Researcher: The target is the Peptidase M1 alanyl aminopeptidase C-terminal domain-containing protein from the Solemya elarraichensis gill symbiont.

Target sequence: MAALSITVQRCWQPLSQRLLKDFEKRWSDMPLVMDKWFGVQASVPTVETVEAVTALMSHPAFTLTNPNRVRALVGSFAMNNPVAFHRADGAGYTLLADLVIELNDKNPQVAARLVRHMSRWRRYDENRSALMKAQLERIAAIPAISRDVSEIVNRSLT

Starting minibinder: QSAREKELKAEIKALEEFIELLRKEMESEEFDPSFEKAVEEMIKSLEEELEAIKEELEEVESQ

Predicted structure:
Amino acid sequence: MAALSITVQRCWQPLSQRLLKDFEKRWSDMPLVMDKWFGVQASVPTVETVEAVTALMSHPAFTLTNPNRVRALVGSFAMNNPVAFHRADGAGYTLLADLVIELNDKNPQVAARLVRHMSRWRRYDENRSALMKAQLERIAAIPAISRDVSEIVNRSLT
Amino acid sequence: QSAREKELKAEIKALEEFIELLRKEMESEEFDPSFEKAVEEMIKSLEEELEAIKEELEEVESQ
């Protein structure tokens, strides 16, 4: 079961996971290069990239305390990958909102920057607009919401 | 040489290698041609970063 699932995901991506892993081993000590390594993968225009970004958030070189790495992976995903970010089931919005909630206390400026990617929800079709609005409402309801995040979310909903 | 100069040179080499990796992926028999434009845009983005780093290296070396 797991082996078949991994093979199907590998067939959908244009980039060899073996070559990406070999590259990482050679350049893991170079932060700017690793930011690009994450960002390229976040930009692969397939609906399966949502799952790839989720998996990359478990990568040893990824940490929520590194704002450049968060922007390189999740920021690139939200800004540069409309195929995946606006996936019809809303999984891209859920991924983003979960991260905003996690970062709300840890790095509210980064969290606020991320939530802006859903601020223009009204401009999308009815389904995507409803899904983004629901995530904004979920963020608005968290206890102890930061001023930075609250400002963007409340503006987006009004 | 200086730590910054060595760092910039290493970044240049790494980005050149990354660009070559992406170009080789497009030449692969298994490459799905529907992704060609996306990979070309990734390469273009890396080439722009590479050029900026090369310009910074020239500035550092001139000092």

Modeller: None of these binders has been made or assayed, so every structure and binding effect here is a prediction.

Researcher: What does changing Val39 to Tyr, in the binder's second helix, do?

Modeller: The predicted effect is strongly negative. Val39 has no steady contact with the target, and with tyrosine there the binder cannot be placed confidently. The large ring may not fit the space available. The starting design remains the parent.

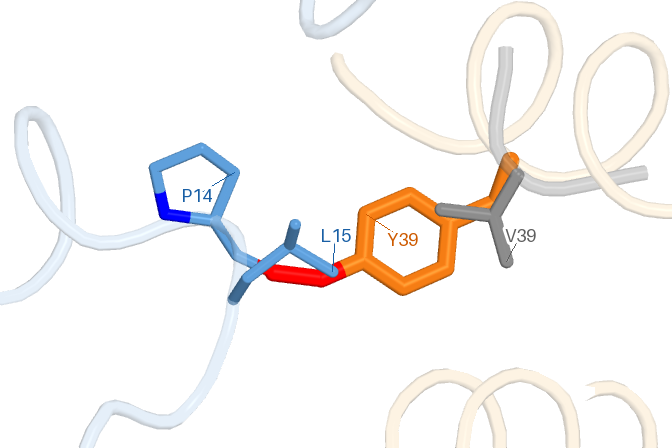
Val39 to Tyr with target Pro14 and Leu15, showing the old side chain in gray, the new one in orange and target residues in blue. In every panel, a dashed line is a polar contact in that particular model; a bond that most other predictions lack is treated as absent in the text.

Researcher: How about Phe18 to Tyr in the first helix, with Phe35 to Lys in the second?

Modeller: That variant ranks far worse, and its pose is uncertain. In the parent, Phe18 sits among target Phe23, Lys36, Trp37 and Val40, while Phe35 lies against target Pro14, Pro45 and Thr46. Both changes bring polar groups to largely nonpolar surfaces, so either could be responsible.

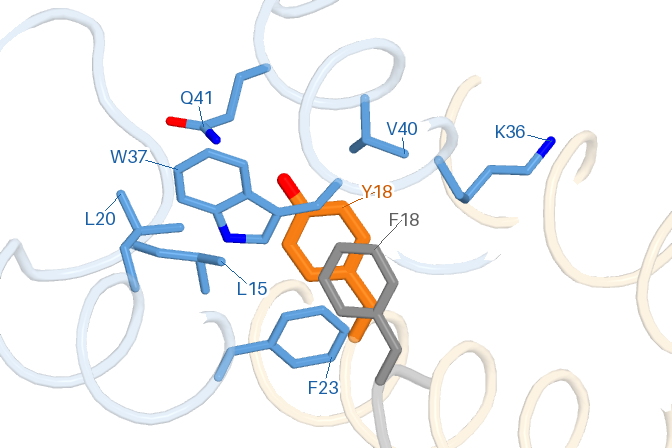
Phe18 to Tyr, with target residues including Phe23, Lys36, Trp37 and Val40.

Researcher: And Ala14 to Gly, Phe18 to Glu and Leu22 to Tyr, all in the first helix?

Modeller: Computed binding goes down sharply, leaving no reliable pose. The parent's Ala14 rests against target Trp27 and Val33, and its Leu22 grazes target Leu15 and Val40. Putting a carboxylate into Phe18's hydrophobic site is a plausible cause, though this variant cannot separate the three changes.

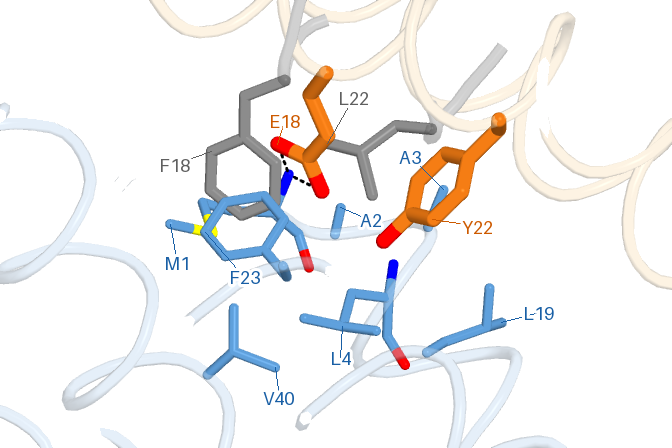
Phe18 to Glu and Leu22 to Tyr, with target residues including Leu19, Phe23 and Val40.

Researcher: What happens with Leu21 to Val alone?

Modeller: It is heavily disfavored by the calculation. Leu21, in the first helix, lies against target Leu19 and Phe23, and with valine no dependable complex emerges. Valine is shorter and less suited to a helix, so it may fail to reach that patch or may unsettle the backbone.

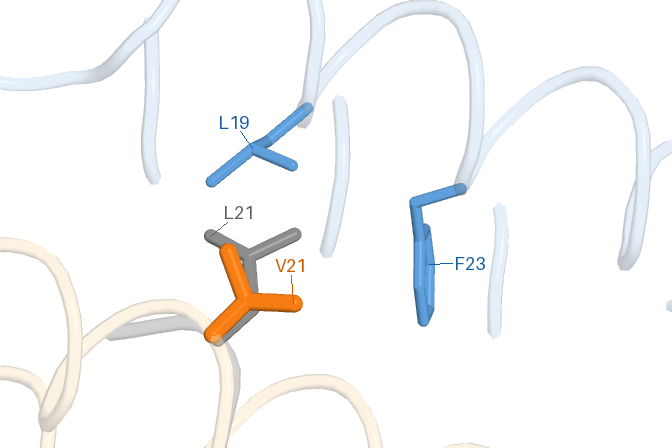
Leu21 to Val, with target Leu19 and Phe23.

Researcher: What about Lys24 to Glu in the first helix, with Phe35 to Leu?

Modeller: The predicted effect is positive, and this variant becomes the parent. Lys24 had no lasting target contact, whereas Glu24 brushes target Leu19. Leu35 stays against target Pro45 but gives up the phenylalanine's contacts with Pro14 and Thr46. An aromatic ring seems unnecessary there, but the contacts do not explain the gain or say which change supplies it.

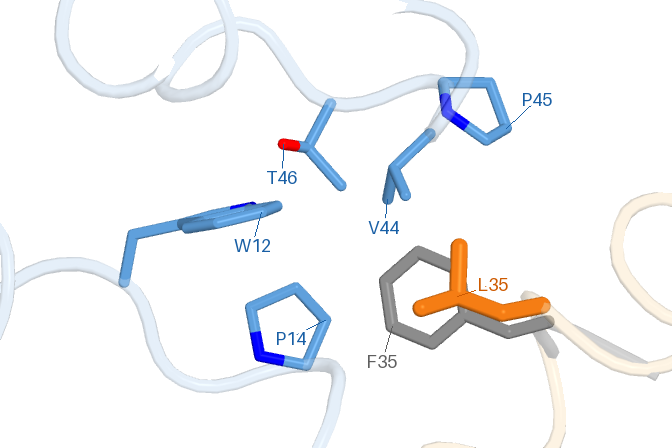
Phe35 to Leu, with target residues including Pro14, Pro45 and Thr46.

Researcher: How does Ala10 to Met with Leu22 to His fare?

Modeller: It ranks much worse. Met10, in the first helix, keeps the alanine's contact with target Met30 and adds Trp27, while His22 trades a faint touch on target Val40 for contact with target Leu15. Elsewhere, binder Glu17 gains target Phe23, but Phe18 loses target Lys36, Leu21 loses target Leu19, and Glu25 loses its hydrogen bond to the target's Ser16 backbone. The helix may be sitting less well overall.

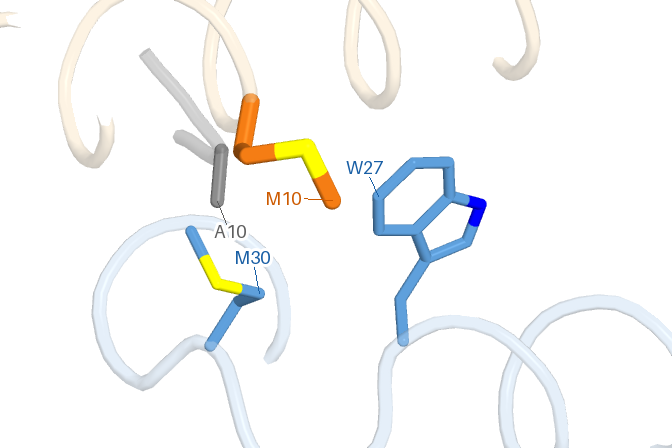
Ala10 to Met, with target Trp27 and Met30.

Researcher: Suppose Leu21 to Val comes with Ser34 to Arg and Ile53 to Leu, both in the second helix?

Modeller: This is expected to hurt badly, and the binder's position becomes uncertain. In the parent, Leu21 meets target Leu19, Leu20 and Phe23, Ser34 has no steady partner, and Ile53 just reaches target Leu32. The valine was damaging alone, so it could account for the whole result.

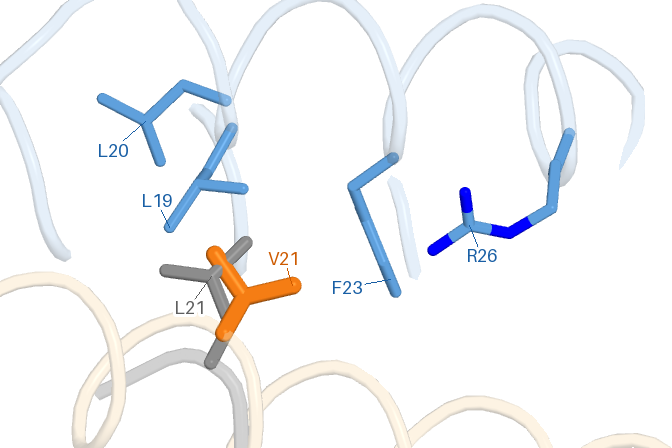
Leu21 to Val, with target Leu19, Leu20, Phe23 and Arg26.

Researcher: What of Glu24 to Pro, Ala38 to Lys and Leu46 to Ile?

Modeller: The predicted effect is large and negative, with no trustworthy pose. Proline could disrupt the first helix where Glu24 skims target Leu19. On the second helix, lysine may crowd Ala38's spot against target Pro45, and isoleucine reshapes the side chain that lies against target Lys36. Any of these might contribute.

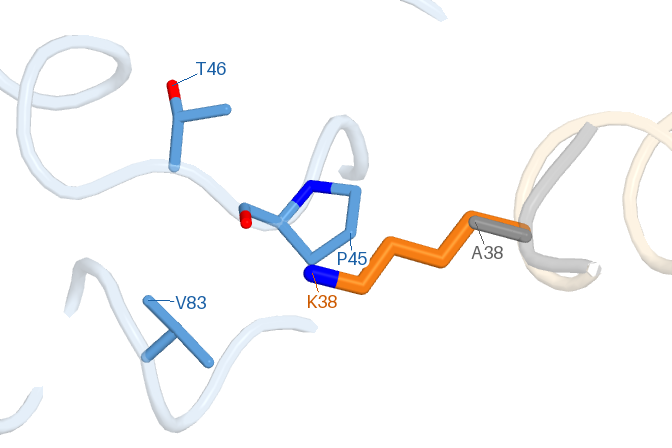
Ala38 to Lys, laid onto the parent's pose, with target Pro45, Thr46 and Val83.

Researcher: And Ser34 to Arg, Met42 to Asn and Glu49 to Asp, all in the second helix?

Modeller: Computed binding goes up, making this the new parent. Met42 lay against target Val40, Ser43 and Val44; Asn42 keeps Val40 and hydrogen-bonds to Ser43. Asp49 retains the salt bridge to target Lys36 without the glutamate's additional packing. Arg34, like the serine, has no steady target contact, and binder Leu35 picks up target Pro14. Pairing an amide with the serine is an attractive explanation, but no change is isolated.

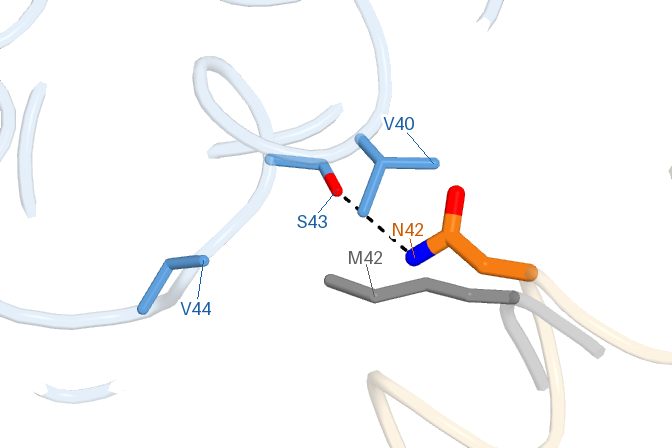
Met42 to Asn, with target Val40, Ser43 and Val44.

Researcher: What do Glu7 to His and Glu11 to Tyr in the first helix do, together with Leu35 to Trp?

Modeller: They are strongly disfavored by the calculation. His7 meets target Met30 more fully than the glutamate did, Tyr11 extends from Met30 to target Leu32 and Val33, and Trp35 adds target Thr46 to Pro14 and Pro45. Phe31, in the binder's loop, also gains target Pro14, while binder Leu22 loses target Val40. The mostly added contacts do not explain the drop, though they show that extra bulk is no guarantee of a better fit.

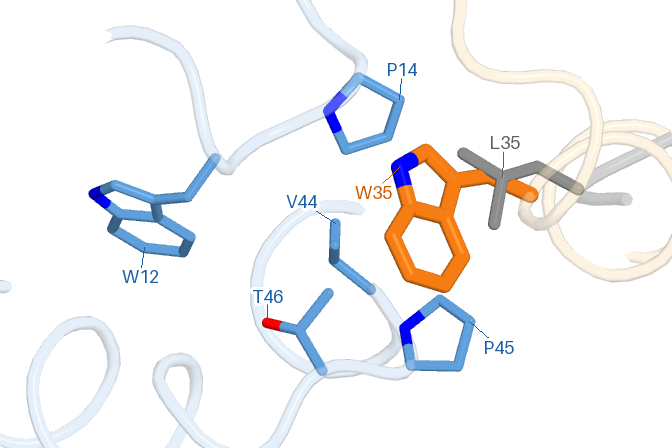
Leu35 to Trp, with target residues including Pro14, Pro45 and Thr46.

Researcher: How about Asp49 to Tyr with Ile53 to Asn?

Modeller: Computed binding goes down steeply. Tyr49 lies against target Leu32 and Lys36 but cannot keep the salt bridge, and Asn53 loses the isoleucine's light touch on Leu32. Binder Leu15 gains target Val33. Leaving the lysine without its acidic partner may be costly, although the asparagine could matter too.

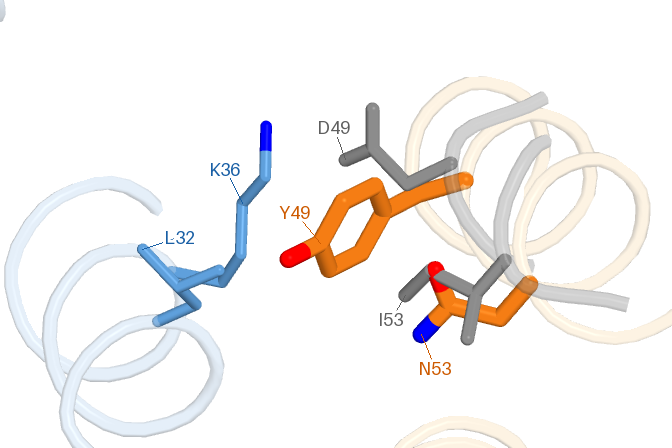
Asp49 to Tyr and Ile53 to Asn, with target Leu32 and Lys36.

Researcher: What does Phe18 to Leu do on its own?

Modeller: It ranks about the same, so the parent stays. Leu18 keeps target Phe23 and Lys36 but no longer reaches Trp37 or Val40. Meanwhile, binder Leu15 gains target Lys36 and binder Leu35 gains target Thr46, perhaps compensating. The site appears to accept a smaller side chain that is still hydrophobic.

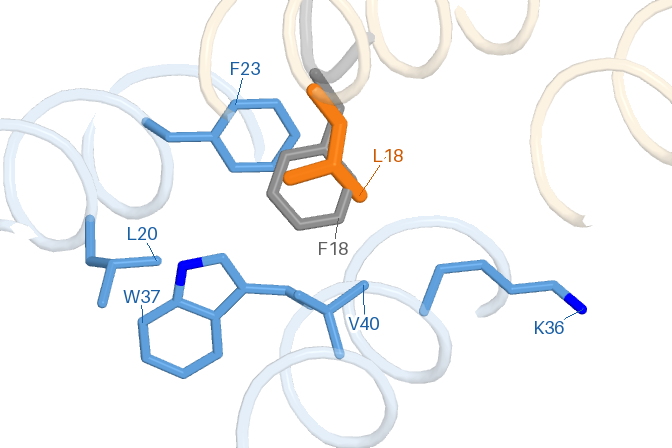
Phe18 to Leu, with target Leu20, Phe23, Lys36, Trp37 and Val40.

Researcher: And Phe18 to Leu combined with Lys13 to Glu and Asp49 to Glu?

Modeller: That combination ranks far worse. The leucine's contacts and the gains elsewhere match the previous variant. Glu13, in the first helix, lies against target Trp27 as the lysine did, and Glu49 keeps the Lys36 salt bridge with added packing, but binder Asn42 loses target Val40. Since the leucine alone is neutral, the other changes or the combination are implicated. Lysine may suit the tryptophan's electron-rich ring better than glutamate, but the contacts do not settle it.

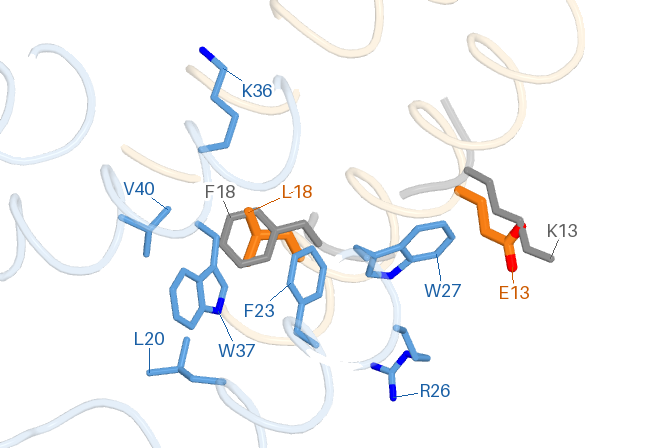
Phe18 to Leu and Lys13 to Glu, with target residues including Phe23, Trp27 and Lys36.

Researcher: What does Val39 to Tyr do in the current parent?

Modeller: It is expected to hurt. This time there is a pose, with the tyrosine against target Leu15 where the valine had no steady contact. Both backgrounds disfavor the ring, suggesting that accommodating it costs more than the contact returns.

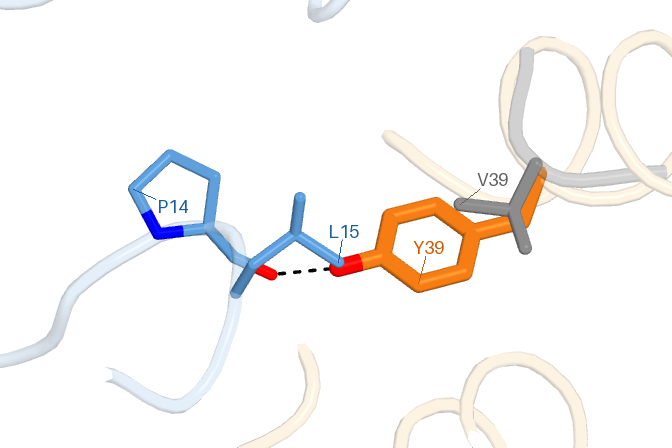
Val39 to Tyr, with target Pro14 and Leu15.

Researcher: How does Ala10 to Trp with Glu25 to Gln come out?

Modeller: The predicted effect is neutral, and the parent is kept. Trp10 contacts target Trp27 in place of Met30. At the far end of the first helix, Gln25 preserves the glutamate's contacts with target Leu15 and Ser16, including the backbone hydrogen bond. That bond apparently needs no charge, and position 10 can hold a large residue, at least in this pairing.

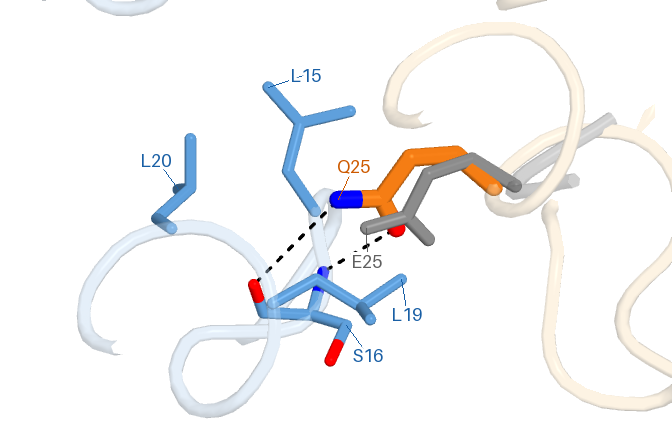
Glu25 to Gln, with target Leu15, Ser16, Leu19 and Leu20.

Researcher: What about Leu22 to Tyr, Phe31 to Leu and Leu46 to Val?

Modeller: Computed binding goes down a long way. Tyr22 keeps target Val40 and adds Pro14 and Leu15, Leu31 loses a slight touch on target Pro14, and Val46 still meets target Lys36. Binder Glu25 and Val39 gain target Pro14, but Leu21 loses target Leu20, and Glu25 loses target Ser16 along with the hydrogen bond. That bond also vanished with His22, so a ring here may displace this end of the helix, though neither ring appears alone.

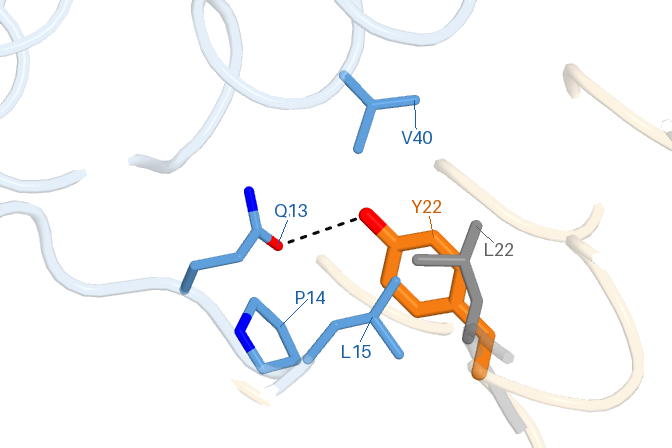
Leu22 to Tyr, with target Gln13, Pro14, Leu15 and Val40.

Researcher: And Ala10 to Ile with Asp49 to Tyr?

Modeller: The predicted effect is strongly negative, and the complex cannot be modelled with confidence. The parent's Ala10 touches target Met30, and its Asp49 pairs with target Lys36. Both variants with Tyr49 fare poorly, consistent with that charge pair mattering, but the isoleucine may share the blame.

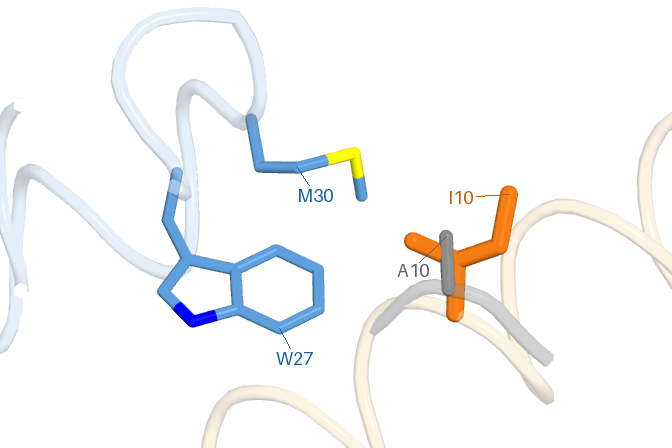
Ala10 to Ile, with target Trp27 and Met30.

Researcher: What happens with Ala14 to Gly alone?

Modeller: It is favored by the calculation and is carried forward. The alanine rested against target Trp27 and Val33, whereas glycine only grazes those and Phe23. Binder Leu15 gains target Val33 and Lys36, and Glu24 settles against target Leu19, while Glu11 loses target Met30. Removing the methyl group may let the helix seat better, despite glycine's usual cost to helix stability. This suggests that the earlier three-change variant containing Gly14 suffered from Glu18, Tyr22 or the combination.

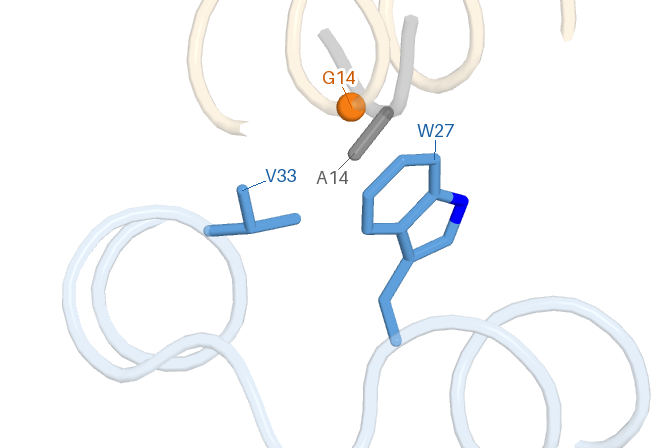
Ala14 to Gly, with target Trp27 and Val33.

Researcher: Which design is best overall?

Modeller: That last variant, which ranks far better than the start and has a confidently predicted interface. It carries Ala14 to Gly, Lys24 to Glu, Ser34 to Arg, Phe35 to Leu, Met42 to Asn and Glu49 to Asp.

Its sequence is: QSAREKELKAEIKGLEEFIELLREEMESEEFDPRLEKAVEENIKSLEEDLEAIKEELEEVESQ

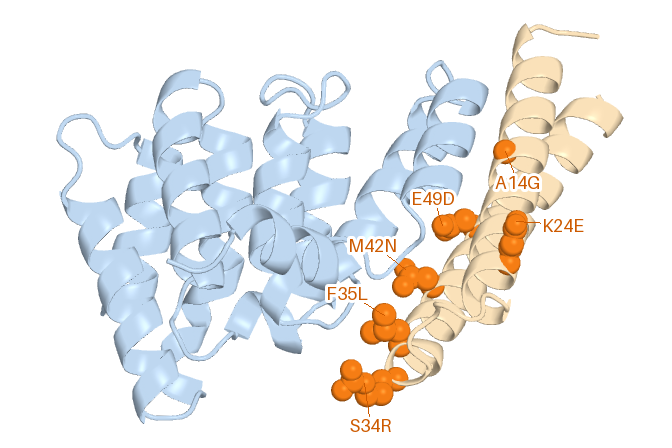
The final complex, with the target in pale blue, the binder in pale orange and side chains that differ from the start as orange spheres.

Researcher: So what does this target want from a binder?

Modeller: The predictions favor a hydrophobic center on the first helix: Phe or Leu at 18 against target Phe23 and Lys36, and Leu at 21 against target Leu19, Leu20 and Phe23. They prefer Gly to Ala at 14, with binder Leu15 lying against target Leu32, Val33 and Lys36. On the second helix, Leu35 and Ala38 cover target Pro45, and Leu46 meets target Lys36.

Around that center, the favored design has polar partners: Glu17 for target Arg26 and Trp27, Glu25 for the target's Ser16 backbone, Asn42 for target Ser43 and Asp49 for target Lys36. Gln also appears to serve at 25.

The clearest things the predictions advise against are Val at 21 and Tyr at 39. With less certainty, because these come only in combinations, they also disfavor polar groups at 18, rings at 22 and losing the acid at 49.